Designing a nanobody against a RAD1 homolog

The target is a homolog of S. pombe RAD1 from the fish group Euacanthomorphacea, possibly a single domain of the protein. The site consists of several strands and their neighboring loops.

Target sequence: MPLSTQSQADDEQYVLVASLDNARNLSNILKAITFKDHAIFSATPNGLKVTVEDSKCLQANAFIQAEIFQEFTIRDDLVGFQVNLTVLLDCLNIFGGSTVPGVSTALRMCYKGYGYPLTLFLEEGGVVTVVNIWKFWKCSL

Starting nanobody sequence: EVQLVESGGGLVQAGESLRLSCAASGSLDDIFEMGWYRQPPGKQREGVAAIYSGDLPQYAESVKGRFAISKANAKNTVYLQMNSLRPEDTAVYYCKVEWDDDEYWGQGTQVTVSS

The predicted pose of the binder on its target:
């Protein structure tokens, strides 16, 4: 529907969109590096890097190549945001993990840029849940 | 207790530049985030620019290409270079620094851009 716009990209919505048919692919990777709650996500056209750091001497990086995602669209050369990994992992597991063969939680992760929350669209069995995650600074004044 | 002191605000014409400074009373070596927020008249405080741990600068879409954030660790100071200023950039600008789970804010500096 680009009749009134120059681009088919929606510049006013999201600077990053990443989707997975199975959210466990992301949660399993994140579990391997969750020795601290605070993580920095940095995305480039090549993929998503997740960094967890203990200031004393430990840093872990996980890199997920763009080709792993079913959708990986990034408007800028570099997008960064903070995430509380415990909160994110809880959200990714919101449906509690299904044991029914062929049923999984689908994820569409969207970000509008600095100052906005990380938005998760999670779907399982026809049920859609939308979650907004602000960085861990106090959400109430 | 860390104190943050902003400076460099003022009244300028549209198209001009200002450089904000935020001097911290302590070291900036172990920061998780440092950045600038602003509160336009009658509006809620909004993020402008930040440097995350690992020297990862980020910008609000409204200021990309016009503003540049930087820090000078030797001076415990973070800067915001604001170029091509517009009337909608008029706001009180606040410096913020975050260590671990603690965050600190400055008192704010007024920036007014006349058309």
């Amino acid at each position: 529907m680009p009749l009134s716009t120059q681009s088919q990209a929606d510049d006013e919505q999201y600077v990053l969109v990443a989707s997975l048919d199975n959210a466990r692919n992301l949660s399993n990777i994140l579990k391997a590096i969750t020795f601290k709650d605070h993580a920095i996500f940095s995305a480039t056209p090549n993929g998503l890097k997740v960094t967890v750091e203990d200031s004393k001497c430990l840093q872990a990086n996980a890199f997920i190549q763009a080709e792993i995602f079913q959708e990986f669209t990034i408007r800028d050369d570099l997008v960064g945001f903070q995430v509380n990994l415990t909160v994110l992992l809880d959200c990714l597991n919101i449906f509690g993990g299904s044991t029914v063969p062929g049923v999984s939680t689908a994820l569409r992760m969207c970000y509008k840029g600095y100052g906005y929350p990380l938005t998760l669209f999670l779907e399982e069995g026809g049920v859609v849940t939308v979650v907004n995650i602000w960085k861990f600074w106090k959400c109430s004044l | 207790e860390v104190q943050l002191v902003e400076s460099g605000g003022g009244l300028v014409q549209a198209g001009e530049s200002l450089r904000l400074s935020c001097a911290a009373s302590g070291s900036l070596d172990d920061i998780f985030e440092m950045g600038w927020y602003r509160q336009p008249p009658g509006k809620q405080r909004e993020g402008v620019a930040a440097i995350y741990s690992g020297d990862l600068p980020q910008y609000a879409e409204s200021v990309k290409g016009r503003f540049a954030i930087s820090k000078a660790n030797a001076k415990n100071t973070v800067y915001l270079q604001m170029n091509s200023l517009r009337p909608e950039d008029t706001a009180v600008y606040y410096c913020k620094v975050e260590w671990d789970d603690d965050e600190y804010w400055g008192q704010g500096t007024q920036v007014t851009v006349s058309s």

The target's strands contribute I40, G80, F81, Q82 and Y111, and its loops contribute S55, L78, Y114 and K135. Numbering runs sequentially along each chain, without an antibody scheme, and mutated positions always belong to the binder. All structures and effects on binding described here are computed estimates that have not been tested experimentally.

Binder Y52 in CDR2 rests against target I40, G80, F81, Q82 and Y114. What happens with Y to S at position 52? The variant underperforms in silico, and the starting design remains the parent sequence. No reliable binding pose emerges, perhaps because serine is too small to cover this patch.

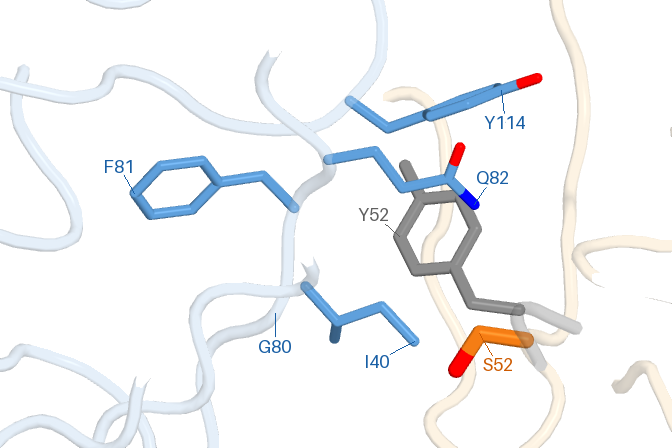
Y to S at position 52, with the old side chain gray, the new one orange, and target I40, F81, Q82 and Y114 blue. The close-ups each come from a single predicted structure, whose polar contacts are dashed; a bond that most other predictions lack is treated as absent in the text.

Binder Q58 touches target V79, G80 and Y114 and hydrogen-bonds to the G80 backbone. How does Q to D at position 58 fare? The modelled interface improves greatly, making this variant the parent sequence. Aspartate stays against G80 and Y114 and gains a hydrogen bond to target Y111. Its short carboxylate side chain probably suits that tyrosine's hydroxyl.

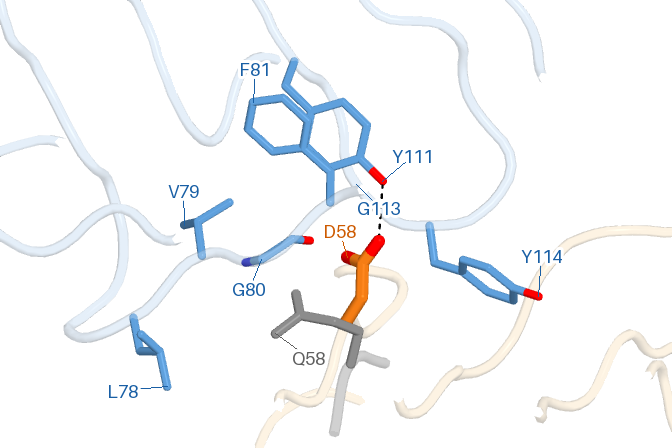
Q to D at position 58, with target G80, Y111 and Y114.

In CDR1, binder D30 contacts and hydrogen-bonds to target S55. Does D to Y at position 30 matter? The modelled interface is about as good as before, so the parent sequence stays. Tyrosine lies against target S55 and K56 without the hydrogen bond, possibly an even trade.

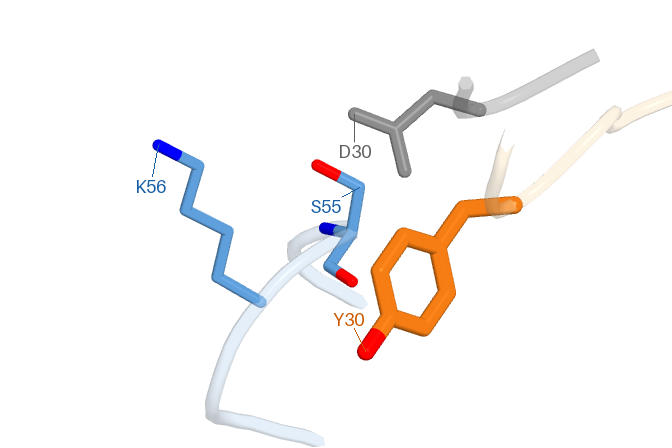
D to Y at position 30, with target S55 and K56.

What if D to Y at position 30 joins E to L at position 33, L to V at position 56 and D to E at position 58? Binder D30 and D58 make the contacts just described. Binder E33 bonds to target Q82, Y114 and K135, while binder L56 touches target I40, S42, L78 and G80. The combination is computed to be unfavorable and is dropped. Binder E58 still bonds to target Y111, but L33 only grazes target Q82. Losing the polar network at position 33 may contribute, though no mutation is isolated.

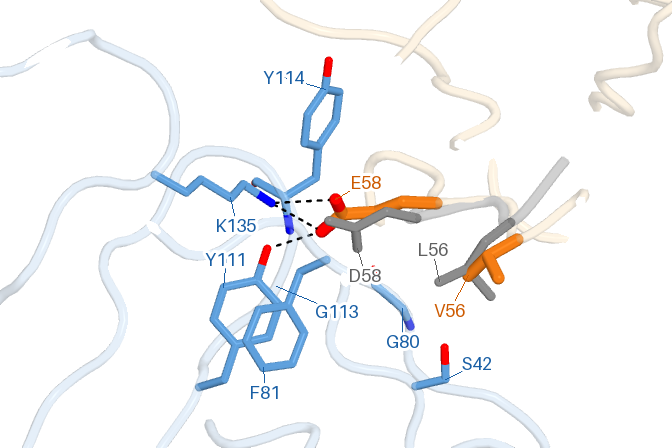
D to E at position 58 and L to V at position 56, with target G80, Y111 and Y114.

Binder Y52 now covers target I40, F81 and Q82, and binder D58 bonds to target Y111. What follows from Y to G at position 52 with D to E at position 58? The variant underperforms badly in silico and is discarded. It has no dependable pose, plausibly because the ring is gone, although the longer acid may share responsibility.

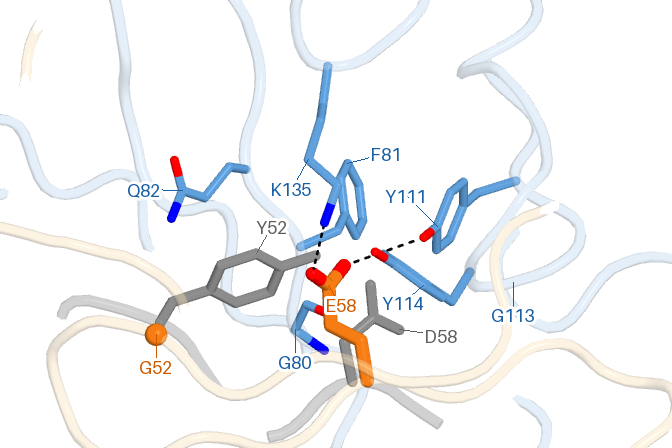
Y to G at position 52 and D to E at position 58, with target F81, Q82 and Y111.

In CDR3, binder K96 sits near target K135, and binder E103 grazes target F136. What about K to D at position 96 with E to D at position 103? The pair is computed to be favorable and enters the parent sequence. Binder D96 forms a salt bridge with K135, while binder D103 and W105 settle against F136. Relieving repulsion between the two lysines is a likely contributor.

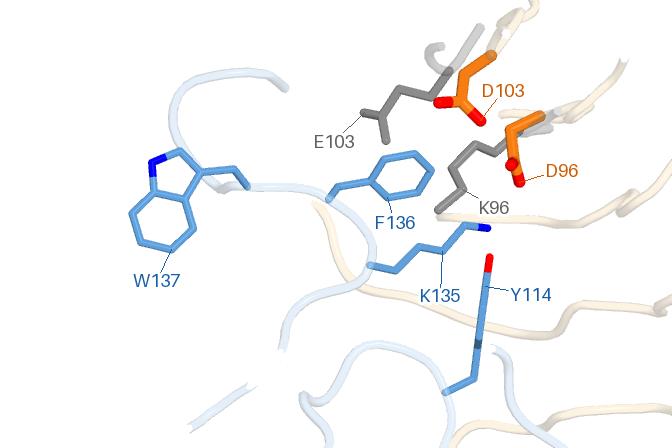
K to D at position 96 and E to D at position 103, with target K135 and F136.

Binder S53 hydrogen-bonds to target E53, whereas binder G54 and W99 make no lasting contact. How do S to R at position 53, G to T at position 54, L to V at position 56 and W to D at position 99 fare, given that the leucine touches target S42, L78 and G80? The modelled interface improves, and all four are carried forward. Arginine lies against E53, threonine reaches target I40 and T51, valine retains S42 and L78, and aspartate finds no steady partner. Broader CDR2 packing may explain the gain, but individual contributions are unresolved.

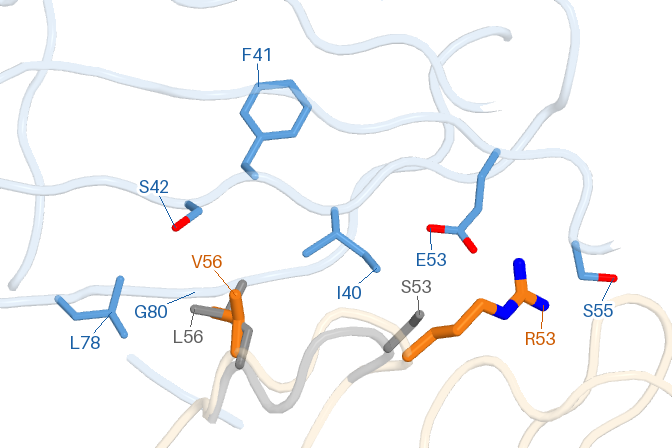
L to V at position 56 and S to R at position 53, with target S42, E53 and L78.

What comes of combining D to N at position 30, D to E at position 58, Y to F at position 59 and E to D at position 98? On the target, the old residues bond respectively to S55, to Y111 and Y114, to the Y114 backbone, and to Q82 and K135. The modelled interface deteriorates sharply, leaving the parent sequence in place. Position 58 keeps its hydrogen bonds, but positions 30, 59 and 98 lose theirs. Those losses may outweigh a new salt bridge from binder D98 to target K138.

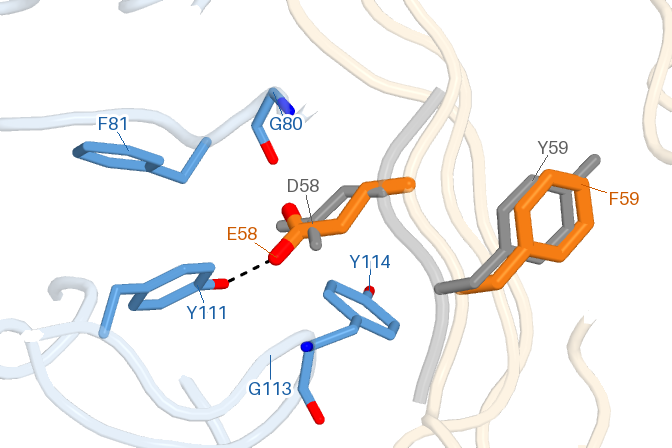
D to E at position 58 and Y to F at position 59, with target F81, Y111 and Y114.

Binder D96 pairs with target K135. What does D to V at position 96 do? It is computed to be roughly neutral and is not adopted. Valine loses the salt bridge and only brushes target Y114, suggesting that the bridge itself adds little.

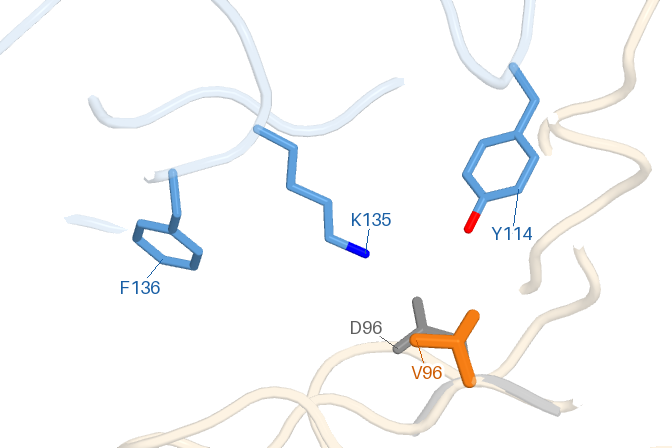
D to V at position 96, with target Y114, K135 and F136.

Binder R53 lies against target E53, and binder D58 bonds to target Y111 and Y114. How does R to S at position 53 with D to L at position 58 compare? This variant is computed to be strongly unfavorable and is set aside. Serine regains its bond to E53, while leucine touches target G80 and Y114 without either hydrogen bond, a probable source of the decline.

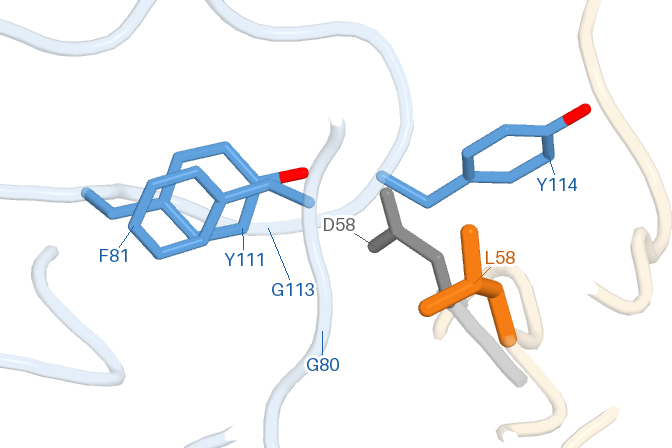
D to L at position 58, with target G80, Y111 and Y114.

With binder D30 bonded to target S55 and binder D96 to target K135, what results from D to E at position 30 and D to I at position 96? The variant roughly matches the parent sequence in silico and does not replace it. Glutamate bonds to the S55 backbone, and isoleucine meets target F136. Both positions appear tolerant.

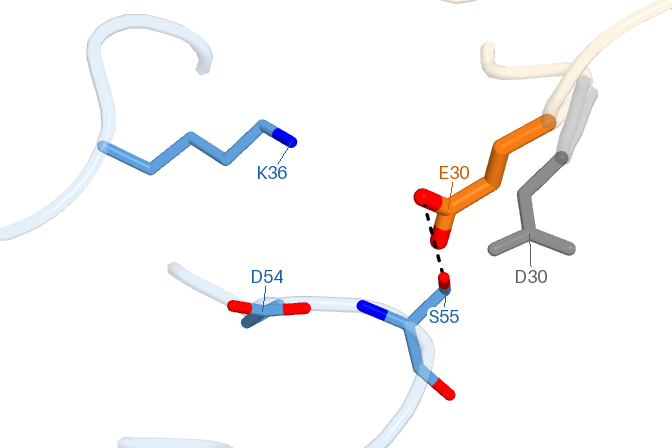
D to E at position 30, with target K36, D54 and S55.

What about D to V at position 30, Y to L at position 52, R to L at position 53 and Y to F at position 59? The old residues respectively contact target S55, the I40/F81/Q82 patch, E53 and the Y114 backbone. The modelled interface deteriorates, so none is kept. Binder F59 preserves the backbone bond, but binder L52 loses target Q82 and binder V30 no longer bonds to S55. Removing the ring at position 52 is again a plausible cause.

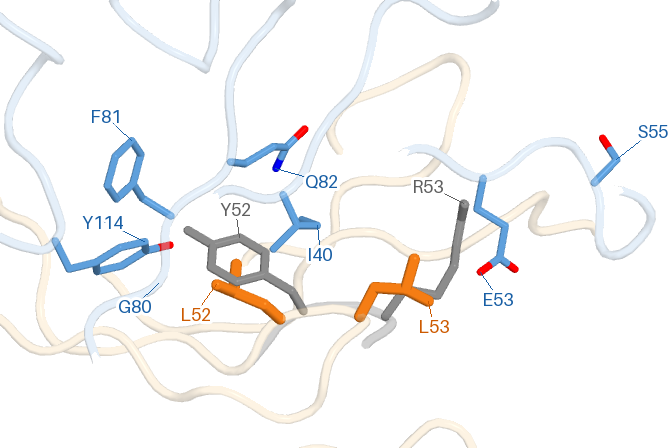
Y to L at position 52 and R to L at position 53, with target I40, E53, F81 and Q82.

Binder D103 has no persistent contact in the current parent sequence. Does D to E at position 103 change anything? The computed effect is negligible, and aspartate stays. Glutamate reaches target W137, apparently to little benefit, which suggests that the earlier paired gain came mainly from removing binder K96.

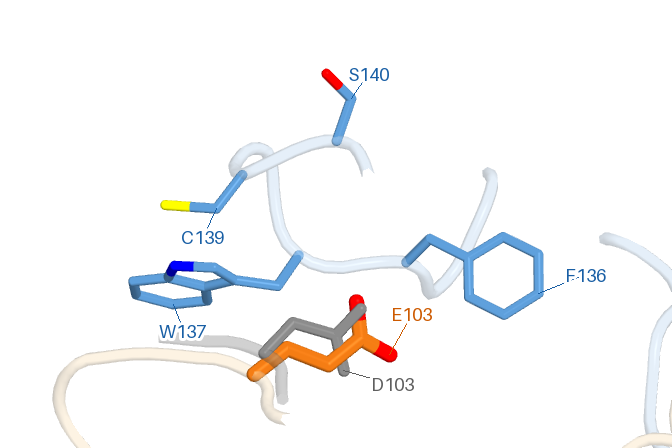
D to E at position 103, with target F136 and W137.

Binder T54 touches target I40 and T51, while binder V56 touches target S42 and L78. What happens with T to S at position 54 and V to F at position 56? The variant underperforms by a wide margin in silico and is dropped. Serine loses contact, phenylalanine extends to target V79 and G80, and binder D58 loses its bond to the target Y114 backbone. The bulky ring may unsettle CDR2, though the lost threonine contacts could also matter.

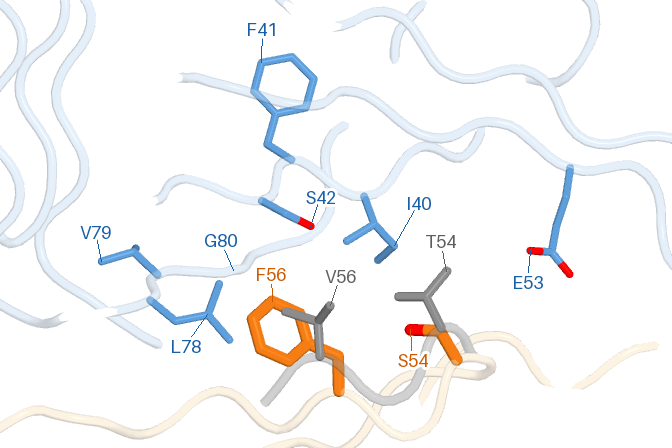
V to F at position 56 and T to S at position 54, with target I40, S42, L78 and G80.

What does D to L at position 58 do alone, replacing the aspartate bonded to target Y111 and Y114? It is computed to be highly unfavorable, and the parent sequence stands. No trustworthy pose is available to inspect, but leucine's inability to form side-chain hydrogen bonds is a likely reason.

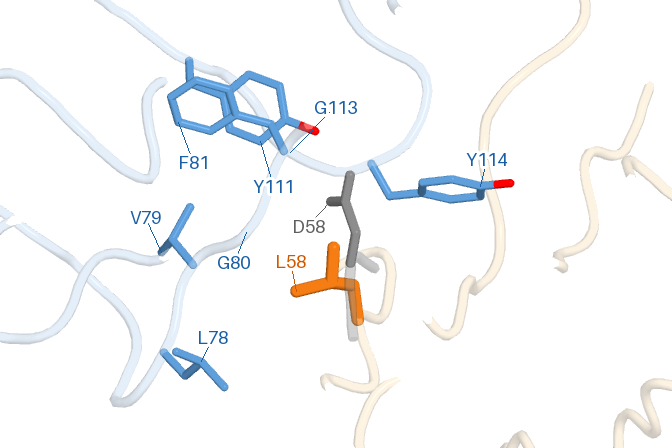
D to L at position 58, with target G80, F81, Y111 and Y114.

The best design carries R53, T54, V56, D58, D96, D99 and D103. It far outperforms the starting nanobody in silico, with a confidently predicted interface.

Final sequence: EVQLVESGGGLVQAGESLRLSCAASGSLDDIFEMGWYRQPPGKQREGVAAIYRTDVPDYAESVKGRFAISKANAKNTVYLQMNSLRPEDTAVYYCDVEDDDDDYWGQGTQVTVSS

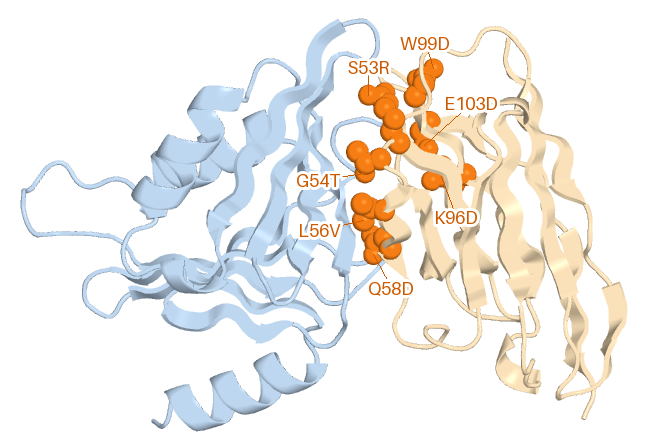
The final complex, with the target pale blue, the binder pale orange and side chains that differ from the start as orange spheres.

The predictions favor an interface centered on the binder's CDR2: aspartate at position 58 to hydrogen-bond with target Y111 and Y114, and tyrosine at position 52 to cover target I40, F81 and Q82. Arginine, threonine and valine at positions 53, 54 and 56 are supported as part of a group. Glutamates at positions 33 and 98 engage target Q82 and K135 and seem worth keeping, though neither is tested alone. Positions 30, 96 and 103 allow more variety. The models argue against leucine at position 58 and a small residue at position 52. Less directly, they also disfavor glutamate at position 58, serine at position 54 paired with phenylalanine at position 56, and a positive charge at position 96 beside target K135.